The target is an RNA-binding protein from Actinomycetota.

Target sequence: MTRRRAPRPAAEAFRVARDRVAPKTGLAAVQAAWSEALGERLAAVAKPVSERAGTLTVECVDGVWAQELDLMQEQLLGRLREELGERAPQALKFRVGRGA

Starting nanobody (numbered sequentially, as is the target): QVKLQESGGGLVQPGGSLRLSCASSVPISDFAGMGWYRQAPGKQRELVAGITSSGGTRYADSVKGRFTISRDDAKNTVFLQMNSLTTEDTAVYYCNAKRLTRRETYSYWGQGTQVTVSS

The predicted pose of the binder on its target:
């Protein structure tokens, strides 16, 4: 028996585990489209983390960003609807992330 | 080049009023949202009031009922009417605007205007 090859990088294993847990709603679709719909600058400071009853929870790097994006909630939803149609969330909720 | 210029700050006694203006060098209809933030010494910057291109408004709990945000698209200006001021409202007030494009989100800040509420 030959020895097994070195395991995959941790980043790859994390992606696989995340894909497995993705909910049946639009969360996976929103996550895949997030950067395209809203841009890389916003994607660097805010990420969608869960969805419940049409409300997408978005974690932000700090409270100023959370407040800024919450102000623009309707415009952000408009961009997501353009990309995702029916799979877009109906509302956004913003909070400060709980760390890495 | 987008430029935001605040005006209307100053010294006022408790219970007084001030009106802040934020003039934009481009049409404010180009922004997804605009708002007023404030920062007191040693504190984090916080949202005071926001307004969207559709006219939706939002207020911090601490200013609700006392402050009113409004916009005048013809003048490319956003206003903050501040009534019943207290010493807790003392801060530098900043105008912010965000533009959403398909490819990016841009954020623009003014220089700030000082509001001081003091006897």
């Amino acid at each position: 028996m030959t020895r097994r090859r070195a395991p995959r990088p941790a980043a790859e294993a994390f992606r696989v585990a995340r894909d497995r847990v993705a909910p049946k709603t639009g969360l996976a679709a929103v996550q895949a489209a997030w950067s395209e719909a809203l841009g890389e600058r916003l994607a660097a400071v805010a990420k969608p983390v869960s969805e419940r009853a049409g409300t997408l929870t978005v974690e932000c790097v700090d409270g100023v960003w959370a407040q800024e994006l919450d102000l623009m909630q309707e415009q952000l939803l408009g961009r997501l609807r353009e990309e995702l149609g029916e799979r877009a969330p109906q509302a956004l909720k913003f909070r400060v992330g709980r760390g890495a | 080049q987008v430029k935001l210029q605040e005006s209307g700050g100053g010294l006022v006694q408790p219970g007084g009023s001030l009106r802040l203006s934020c003039a934009s060098s481009v049409p404010i209809s180009d922004f997804a949202g605009m708002g007023w933030y404030r920062q007191a010494p040693g504190k984090q910057r916080e949202l005071v009031a926001g307004i969207t291109s559709s006219g939706g408004t939002r207020y911090a709990d601490s200013v609700k009922g006392r402050f009113t945000i409004s916009r005048d698209d013809a003048k490319n200006t956003v206003f903050l009417q501040m009534n019943s001021l207290t010493t807790e409202d003392t801060a530098v007030y900043y105008c912010n605007a965000k533009r959403l494009t398909r490819r990016e989100t841009y954020s623009y800040w003014g220089q700030g205007t000082q509001v001081t509420v003091s006897s």

All structures and effects on binding here are computed from a model of the interface, not measured.

## Mutant 1

Problem: The starting nanobody has no reliable pose on the target, so its contacts are unknown. What do Gly50Arg in the CDR2 loop and Asn96Asp in CDR3 do?

Solution: The pair is predicted to be deleterious. The pose remains uncertain, leaving no contacts to explain why. The starting sequence stays as the working design.

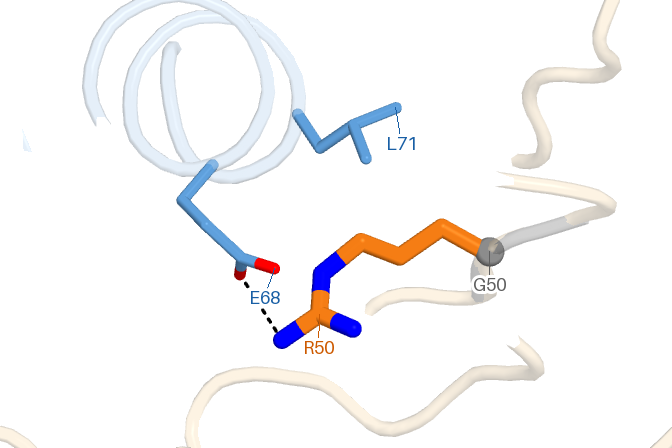
Gly50Arg near target Glu68 and Leu71, with the old binder laid onto the new pose (old side chain gray, new orange, target blue). In every panel, a dashed line is a polar contact in that particular model; the description keeps to bonds found in a majority of the models.

## Mutant 2

Problem: Ala32 in CDR1 likewise has no assignable contacts. How does the longer, polar side chain of Ala32Gln fare?

Solution: It scores above the start and becomes the working design. A credible pose emerges, with Gln32 resting against target Gln75, which alanine may be too short to reach.

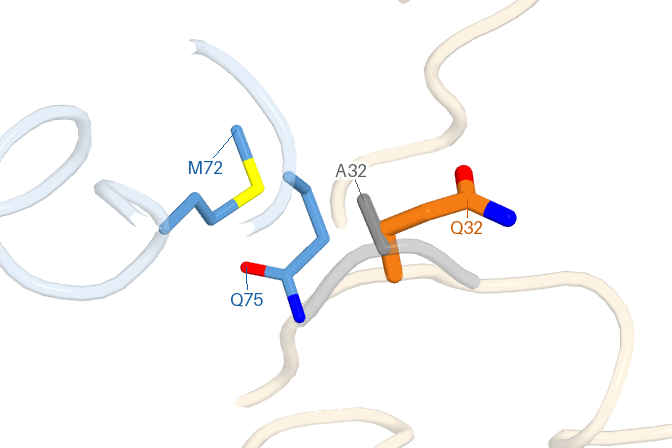
Ala32Gln with target Met72 and Gln75.

## Mutant 3

Problem: In CDR3, Asn96 grazes target Glu68 and Thr101 grazes target Arg79. What follows from Asn96Ile with Thr101Ala?

Solution: The mutant scores far below the working design and has no reliable pose. Both mutations remove polar groups beside charged target residues, which may matter, but their effects cannot be separated.

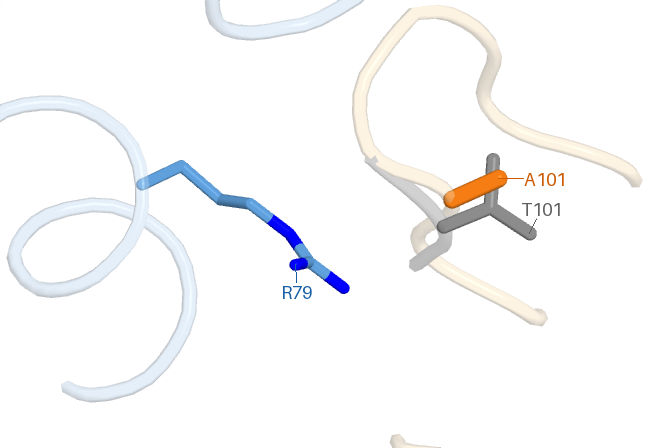
Thr101Ala with target Arg79.

## Mutant 4

Problem: Arg58 in CDR2 packs against target Asp70 and forms a salt bridge with it. Arg102 in CDR3 hydrogen-bonds through its backbone to target Arg79. What about Arg58Gly with Arg102Trp?

Solution: These are predicted to destabilize the complex severely, and the pose becomes uncertain. Glycine cannot form the salt bridge, a plausible cause, though the bulky tryptophan may contribute.

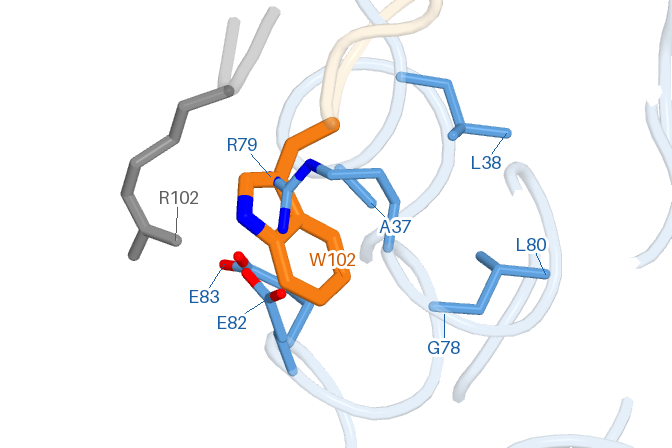
Arg102Trp laid onto the earlier pose, near target Leu38, Arg79 and Glu82.

## Mutant 5

Problem: Gly33 in CDR1 lightly brushes target Met72, while Ser54 in CDR2 hydrogen-bonds to target Glu74. How do Gly33Asp and Ser54Tyr change the prediction?

Solution: The pair is predicted to be strongly deleterious, with no dependable pose. Aspartate may be repelled by nearby target Glu68, and tyrosine may be too long to reproduce serine's hydrogen bond.

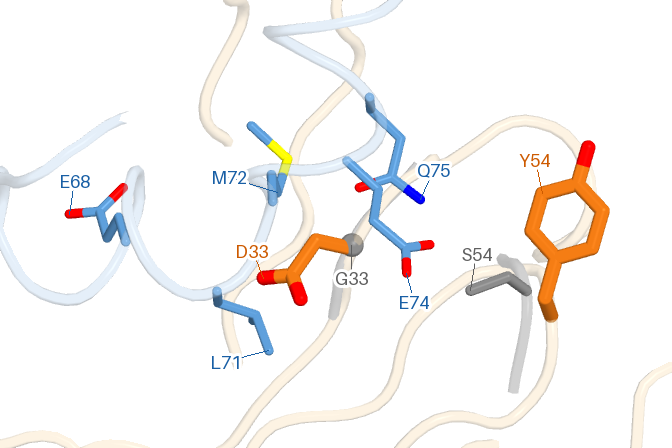
Ser54Tyr and Gly33Asp laid onto the earlier pose, near target Glu68, Met72 and Glu74.

## Mutant 6

Problem: Ser53 in CDR2 just reaches target Gln75, and Arg58 pairs with target Asp70. Where does Ser53Asn with Arg58His land?

Solution: It lands far below the working design and cannot be placed with confidence. Histidine is shorter than arginine and mostly uncharged, so a lost salt bridge is again a suspect, although Arg58 has not been changed alone.

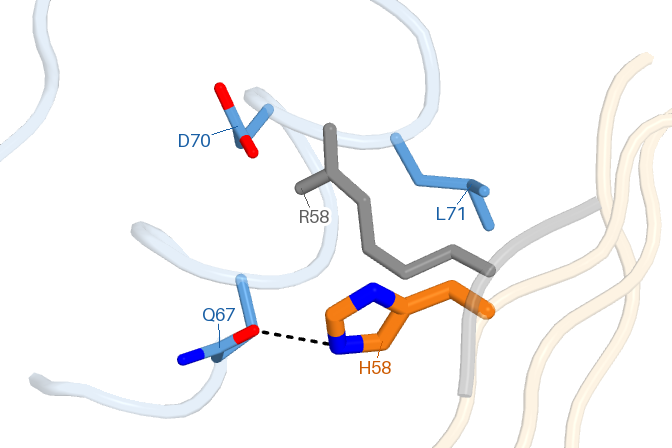
Arg58His with target Gln67, Asp70 and Leu71.

## Mutant 7

Problem: In CDR3, Arg99 has no consistent target contact, and Leu100 lies against target Gln75 and Leu76. What is the effect of Arg99Ser with Leu100Met?

Solution: The pair is predicted to be beneficial, and both mutations enter the working design. Met100 keeps leucine's contacts and adds target Met72 and Arg79. Ser99 still has no steady partner, and binder Lys98 loses its packing against target Trp65. Flexible methionine may fit this helical surface better than branched leucine, but the serine could also contribute.

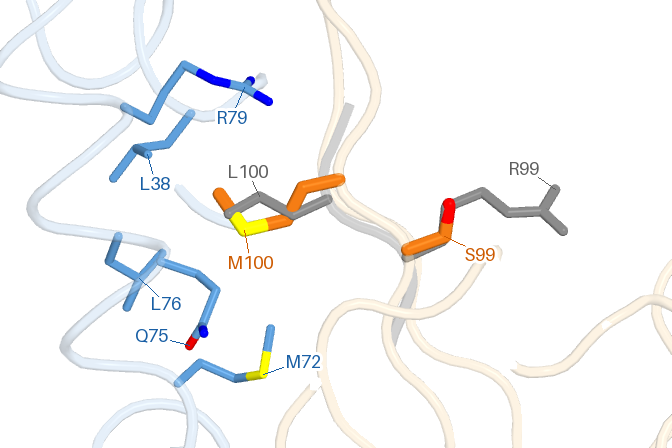
Leu100Met and Arg99Ser with target Met72, Gln75, Leu76 and Arg79.

## Mutant 8

Problem: Thr52 in CDR2 sits against target Leu71. What happens when Thr52Ser removes its methyl group?

Solution: The mutation is predicted to destabilize the complex greatly, and no clear pose remains. That methyl probably supplies nonpolar packing against the leucine, or helps hold the loop in shape.

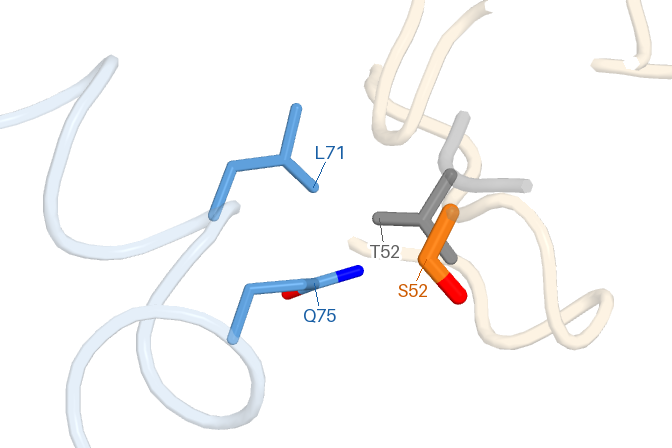
Thr52Ser with target Leu71 and Gln75.

## Mutant 9

Problem: Tyr106 in CDR3 packs against target Arg41. How does Tyr106Leu compare?

Solution: It scores below the working design. Leu106 still meets Arg41, but binder Glu104 loses its packing on target Gly39 and its hydrogen bond to the backbone of target Glu40. Tyrosine may help position this stretch of the loop.

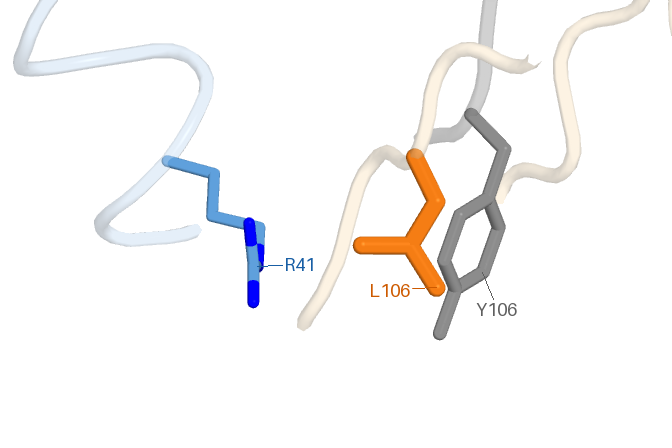
Tyr106Leu with target Arg41.

## Mutant 10

Problem: Arg103 in CDR3 makes only glancing contact with target Gly39. What does Arg103Phe do?

Solution: It is predicted to be highly deleterious, leaving the pose unresolved. So slight a contact does not explain the result. An aromatic ring may simply suit this apparently exposed position less well than a charge.

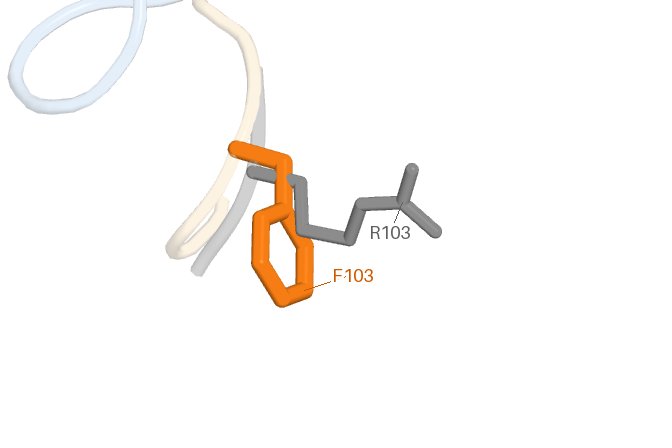
Arg103Phe, with no target residue close enough to be drawn.

## Mutant 11

Problem: Binder Gly50 skims target Leu71. Glu104 in CDR3 packs against target Gly39 and Arg41 and hydrogen-bonds to the backbone of target Glu40 and Arg41. What comes of Gly50Thr with Glu104Lys?

Solution: The score falls far below that of the working design, and the pose is uncertain. Lysine cannot accept hydrogen bonds from backbone NH groups as glutamate can, and it puts a positive charge near Arg41. Threonine may also crowd position 50.

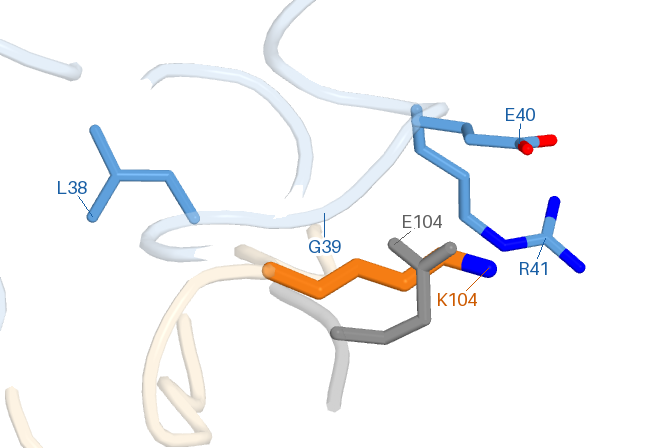
Glu104Lys laid onto the earlier pose, near target Gly39, Glu40 and Arg41.

## Mutant 12

Problem: Ser107 in CDR3 rests on target Trp65 and hydrogen-bonds to target Glu68, while Gly50 lies at the edge of target Leu71. How does Gly50Ile with Ser107Arg score?

Solution: It scores far below the working design, with no trustworthy pose. Arginine could in principle pair with Glu68, but both new side chains are much larger than the old, and either may lack room.

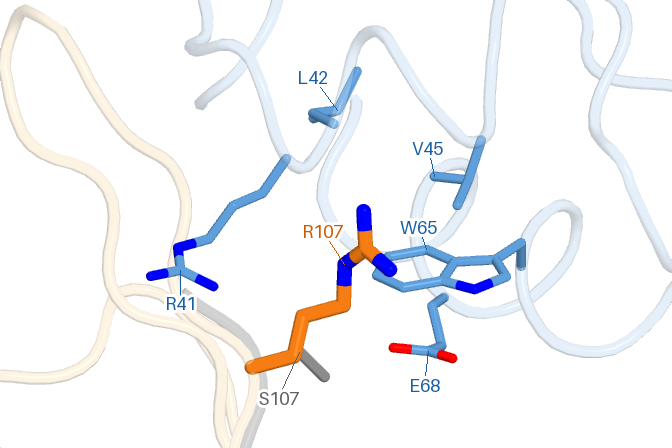
Ser107Arg laid onto the earlier pose, near target Arg41, Trp65 and Glu68.

## Mutant 13

Problem: Binder Ser54 hydrogen-bonds to target Glu74. What is predicted for Ser54Leu on its own?

Solution: It is predicted to destabilize the complex. Leu54 packs against target Glu74 and Gln75 but cannot make the hydrogen bond. Binder Gln32 and Met100 gain backbone hydrogen bonds to target Gln75 and Arg79, respectively, while binder Arg45 loses its packing on target Val64. Despite the new contacts, a small hydroxyl side chain seems to suit this polar spot better.

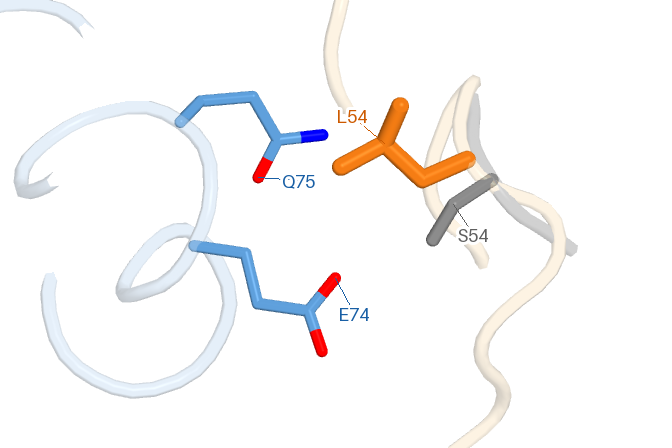
Ser54Leu with target Glu74 and Gln75.

## Mutant 14

Problem: In the current working design, binder Arg102 only brushes target Arg79. How does Arg102Ile fare?

Solution: The mutation is predicted to be deleterious. Ile102 brushes Arg79 just as lightly, so the contacts offer no explanation. Like the earlier tryptophan, it puts a hydrophobic group where a polar one may be preferred.

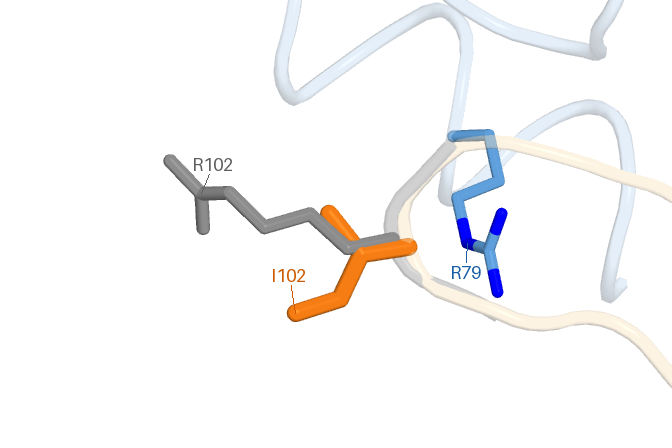
Arg102Ile with target Arg79.

## Mutant 15

Problem: Binder Asn96 grazes target Glu68, and Tyr106 lies against target Arg41. What do Asn96Lys and Tyr106Phe do together?

Solution: They are predicted to be strongly destabilizing, and the model no longer settles on a pose. Lysine may fit poorly despite its complementary charge, or the tyrosine hydroxyl may matter. This mutant cannot tell the two apart.

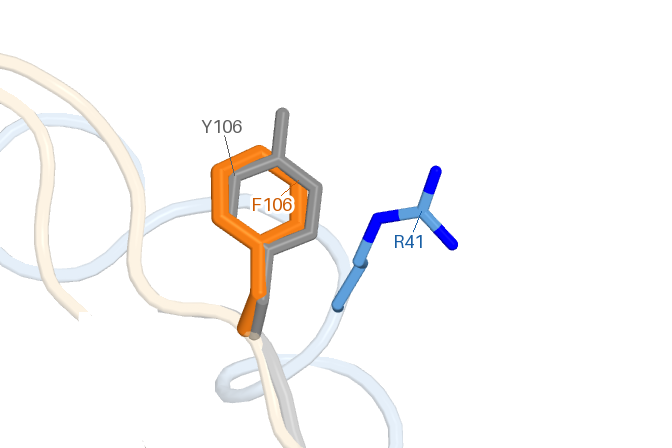
Tyr106Phe laid onto the earlier pose, near target Arg41.

## Mutant 16

Problem: Ile51 in CDR2 has marginal contact with target Leu71, and Tyr106 packs against target Arg41. What happens when Ile51Val accompanies Tyr106Leu?

Solution: The mutant scores below the working design. Both positions keep their contacts, and binder Arg102 gains a salt bridge with target Glu82. Binder Glu104 again loses its hydrogen bond to the target's Glu40 backbone, supporting the idea that Tyr106 helps align it.

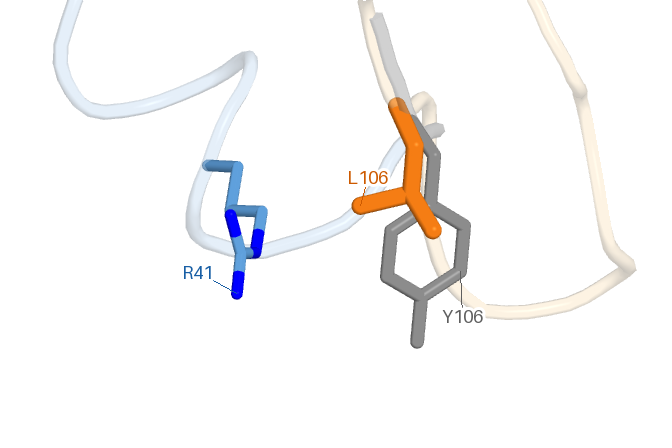
Tyr106Leu with target Arg41.

## Mutant 17

Problem: Binder Gly33 just touches target Met72. Lys98 in CDR3 packs against target Glu68 and Met72 and forms a salt bridge with Glu68. What is the effect of Gly33Ser with Lys98Met?

Solution: The pair is predicted to stabilize the complex greatly and joins the working design. Ser33 packs against target Leu71. Met98 keeps lysine's packing without the salt bridge, and binder Asn96 now packs against and hydrogen-bonds to target Glu68. Methionine may avoid the cost of burying a charge beside Met72, while serine may fill a gap without the charge that aspartate brought. Neither mutation can be credited alone.

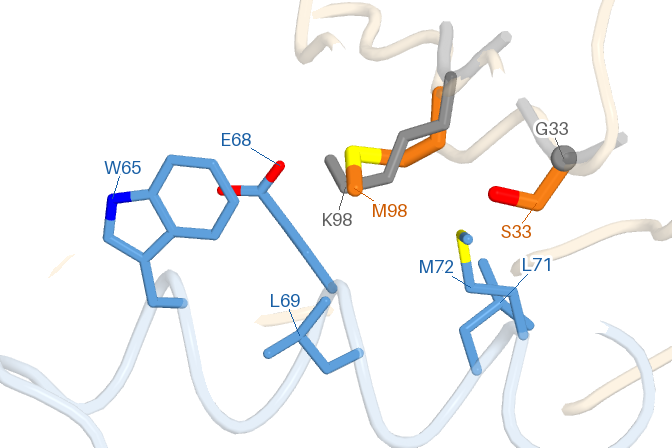
Lys98Met and Gly33Ser with target Glu68, Leu71 and Met72.

## Mutant 18

Problem: Gly50 and Ile51 of CDR2 both lie at the fringe of target Leu71. How do Gly50Lys and Ile51Thr compare with them?

Solution: The pair scores far below the working design and yields no convincing pose. Every replacement of Gly50 has scored lower, suggesting little room there, though each came with another mutation. Here threonine may also weaken the nanobody's own hydrophobic packing.

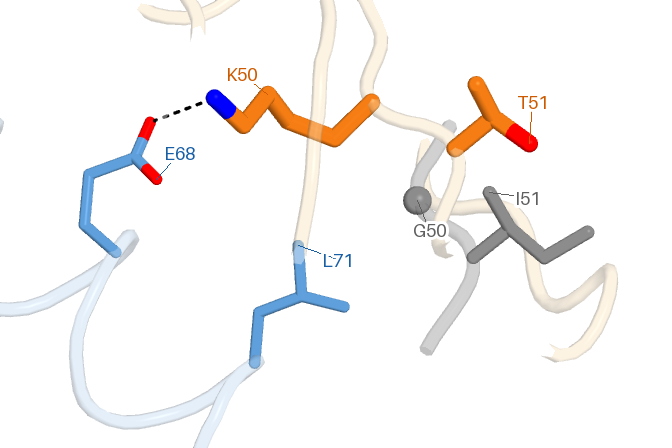
Gly50Lys and Ile51Thr with target Glu68 and Leu71.

## Mutant 19

Problem: Binder Ser107 packs against target Trp65 and hydrogen-bonds to target Glu68. What does the aromatic ring of Ser107Tyr do?

Solution: It is predicted to be severely deleterious. Tyr107 still meets Trp65 but loses the hydrogen bond, and the interface rearranges. Binder Tyr37 and Asn96 stop packing against Glu68. Binder Ser33 leaves target Leu71, hydrogen-bonds to Glu68 and, along with binder Gln32, packs against target Met72. As with arginine, the side chain is probably too large.

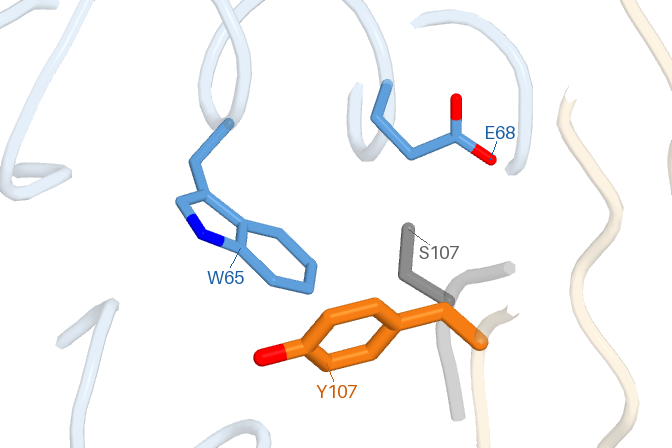
Ser107Tyr with target Trp65 and Glu68.

## The final design

The best design is mutant 17, carrying Ala32Gln, Gly33Ser, Lys98Met, Arg99Ser and Leu100Met. It scores far above the start and has a confidently predicted interface.

Final sequence: QVKLQESGGGLVQPGGSLRLSCASSVPISDFQSMGWYRQAPGKQRELVAGITSSGGTRYADSVKGRFTISRDDAKNTVFLQMNSLTTEDTAVYYCNAMSMTRRETYSYWGQGTQVTVSS

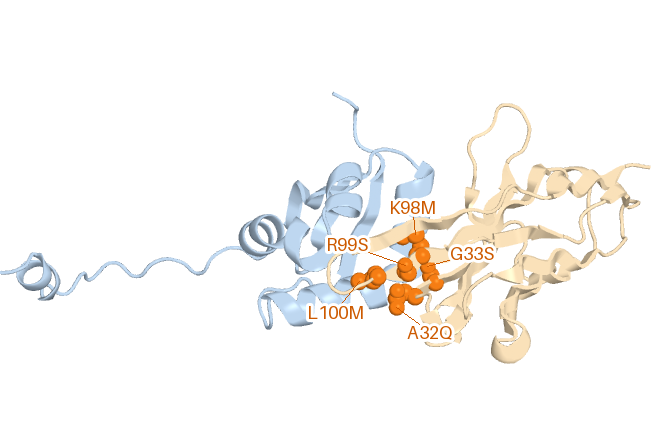
The whole final complex, with the target pale blue, the binder pale orange and side chains that differ from the start as orange spheres.

## What this target wants

The predictions favor a binder that covers the target's helical surface from Val64 to Arg79. Flexible, nonpolar side chains suit its middle: binder Met98 lies on target Glu68 and Met72, and Met100 spans target Met72, Gln75, Leu76 and Arg79. Binder Ser33 and Thr52, with its methyl group, cover target Leu71, while Gln32 reaches target Gln75. Framework Tyr37, Leu47 and Trp109 add packing around target Val64, Gln67 and Glu68.

The target's acidic residues appear to need well-fitted partners: compact, neutral hydrogen bonders at binder positions 96 and 107 for Glu68, and arginine at 58 for Asp70. Along target Leu38 to Leu42, the modelled interface relies on binder Glu104 and Thr105 bonding to the backbone, with Tyr106 against target Arg41.

The predictions argue against bulk at binder positions 54 and 107, hydrophobic replacements for Arg102 and Arg103, and trimming Thr52 or Tyr106. On the less direct evidence of paired mutations, they also favor keeping Gly50, Arg58, Asn96 and Glu104, and avoiding a negative charge at position 33.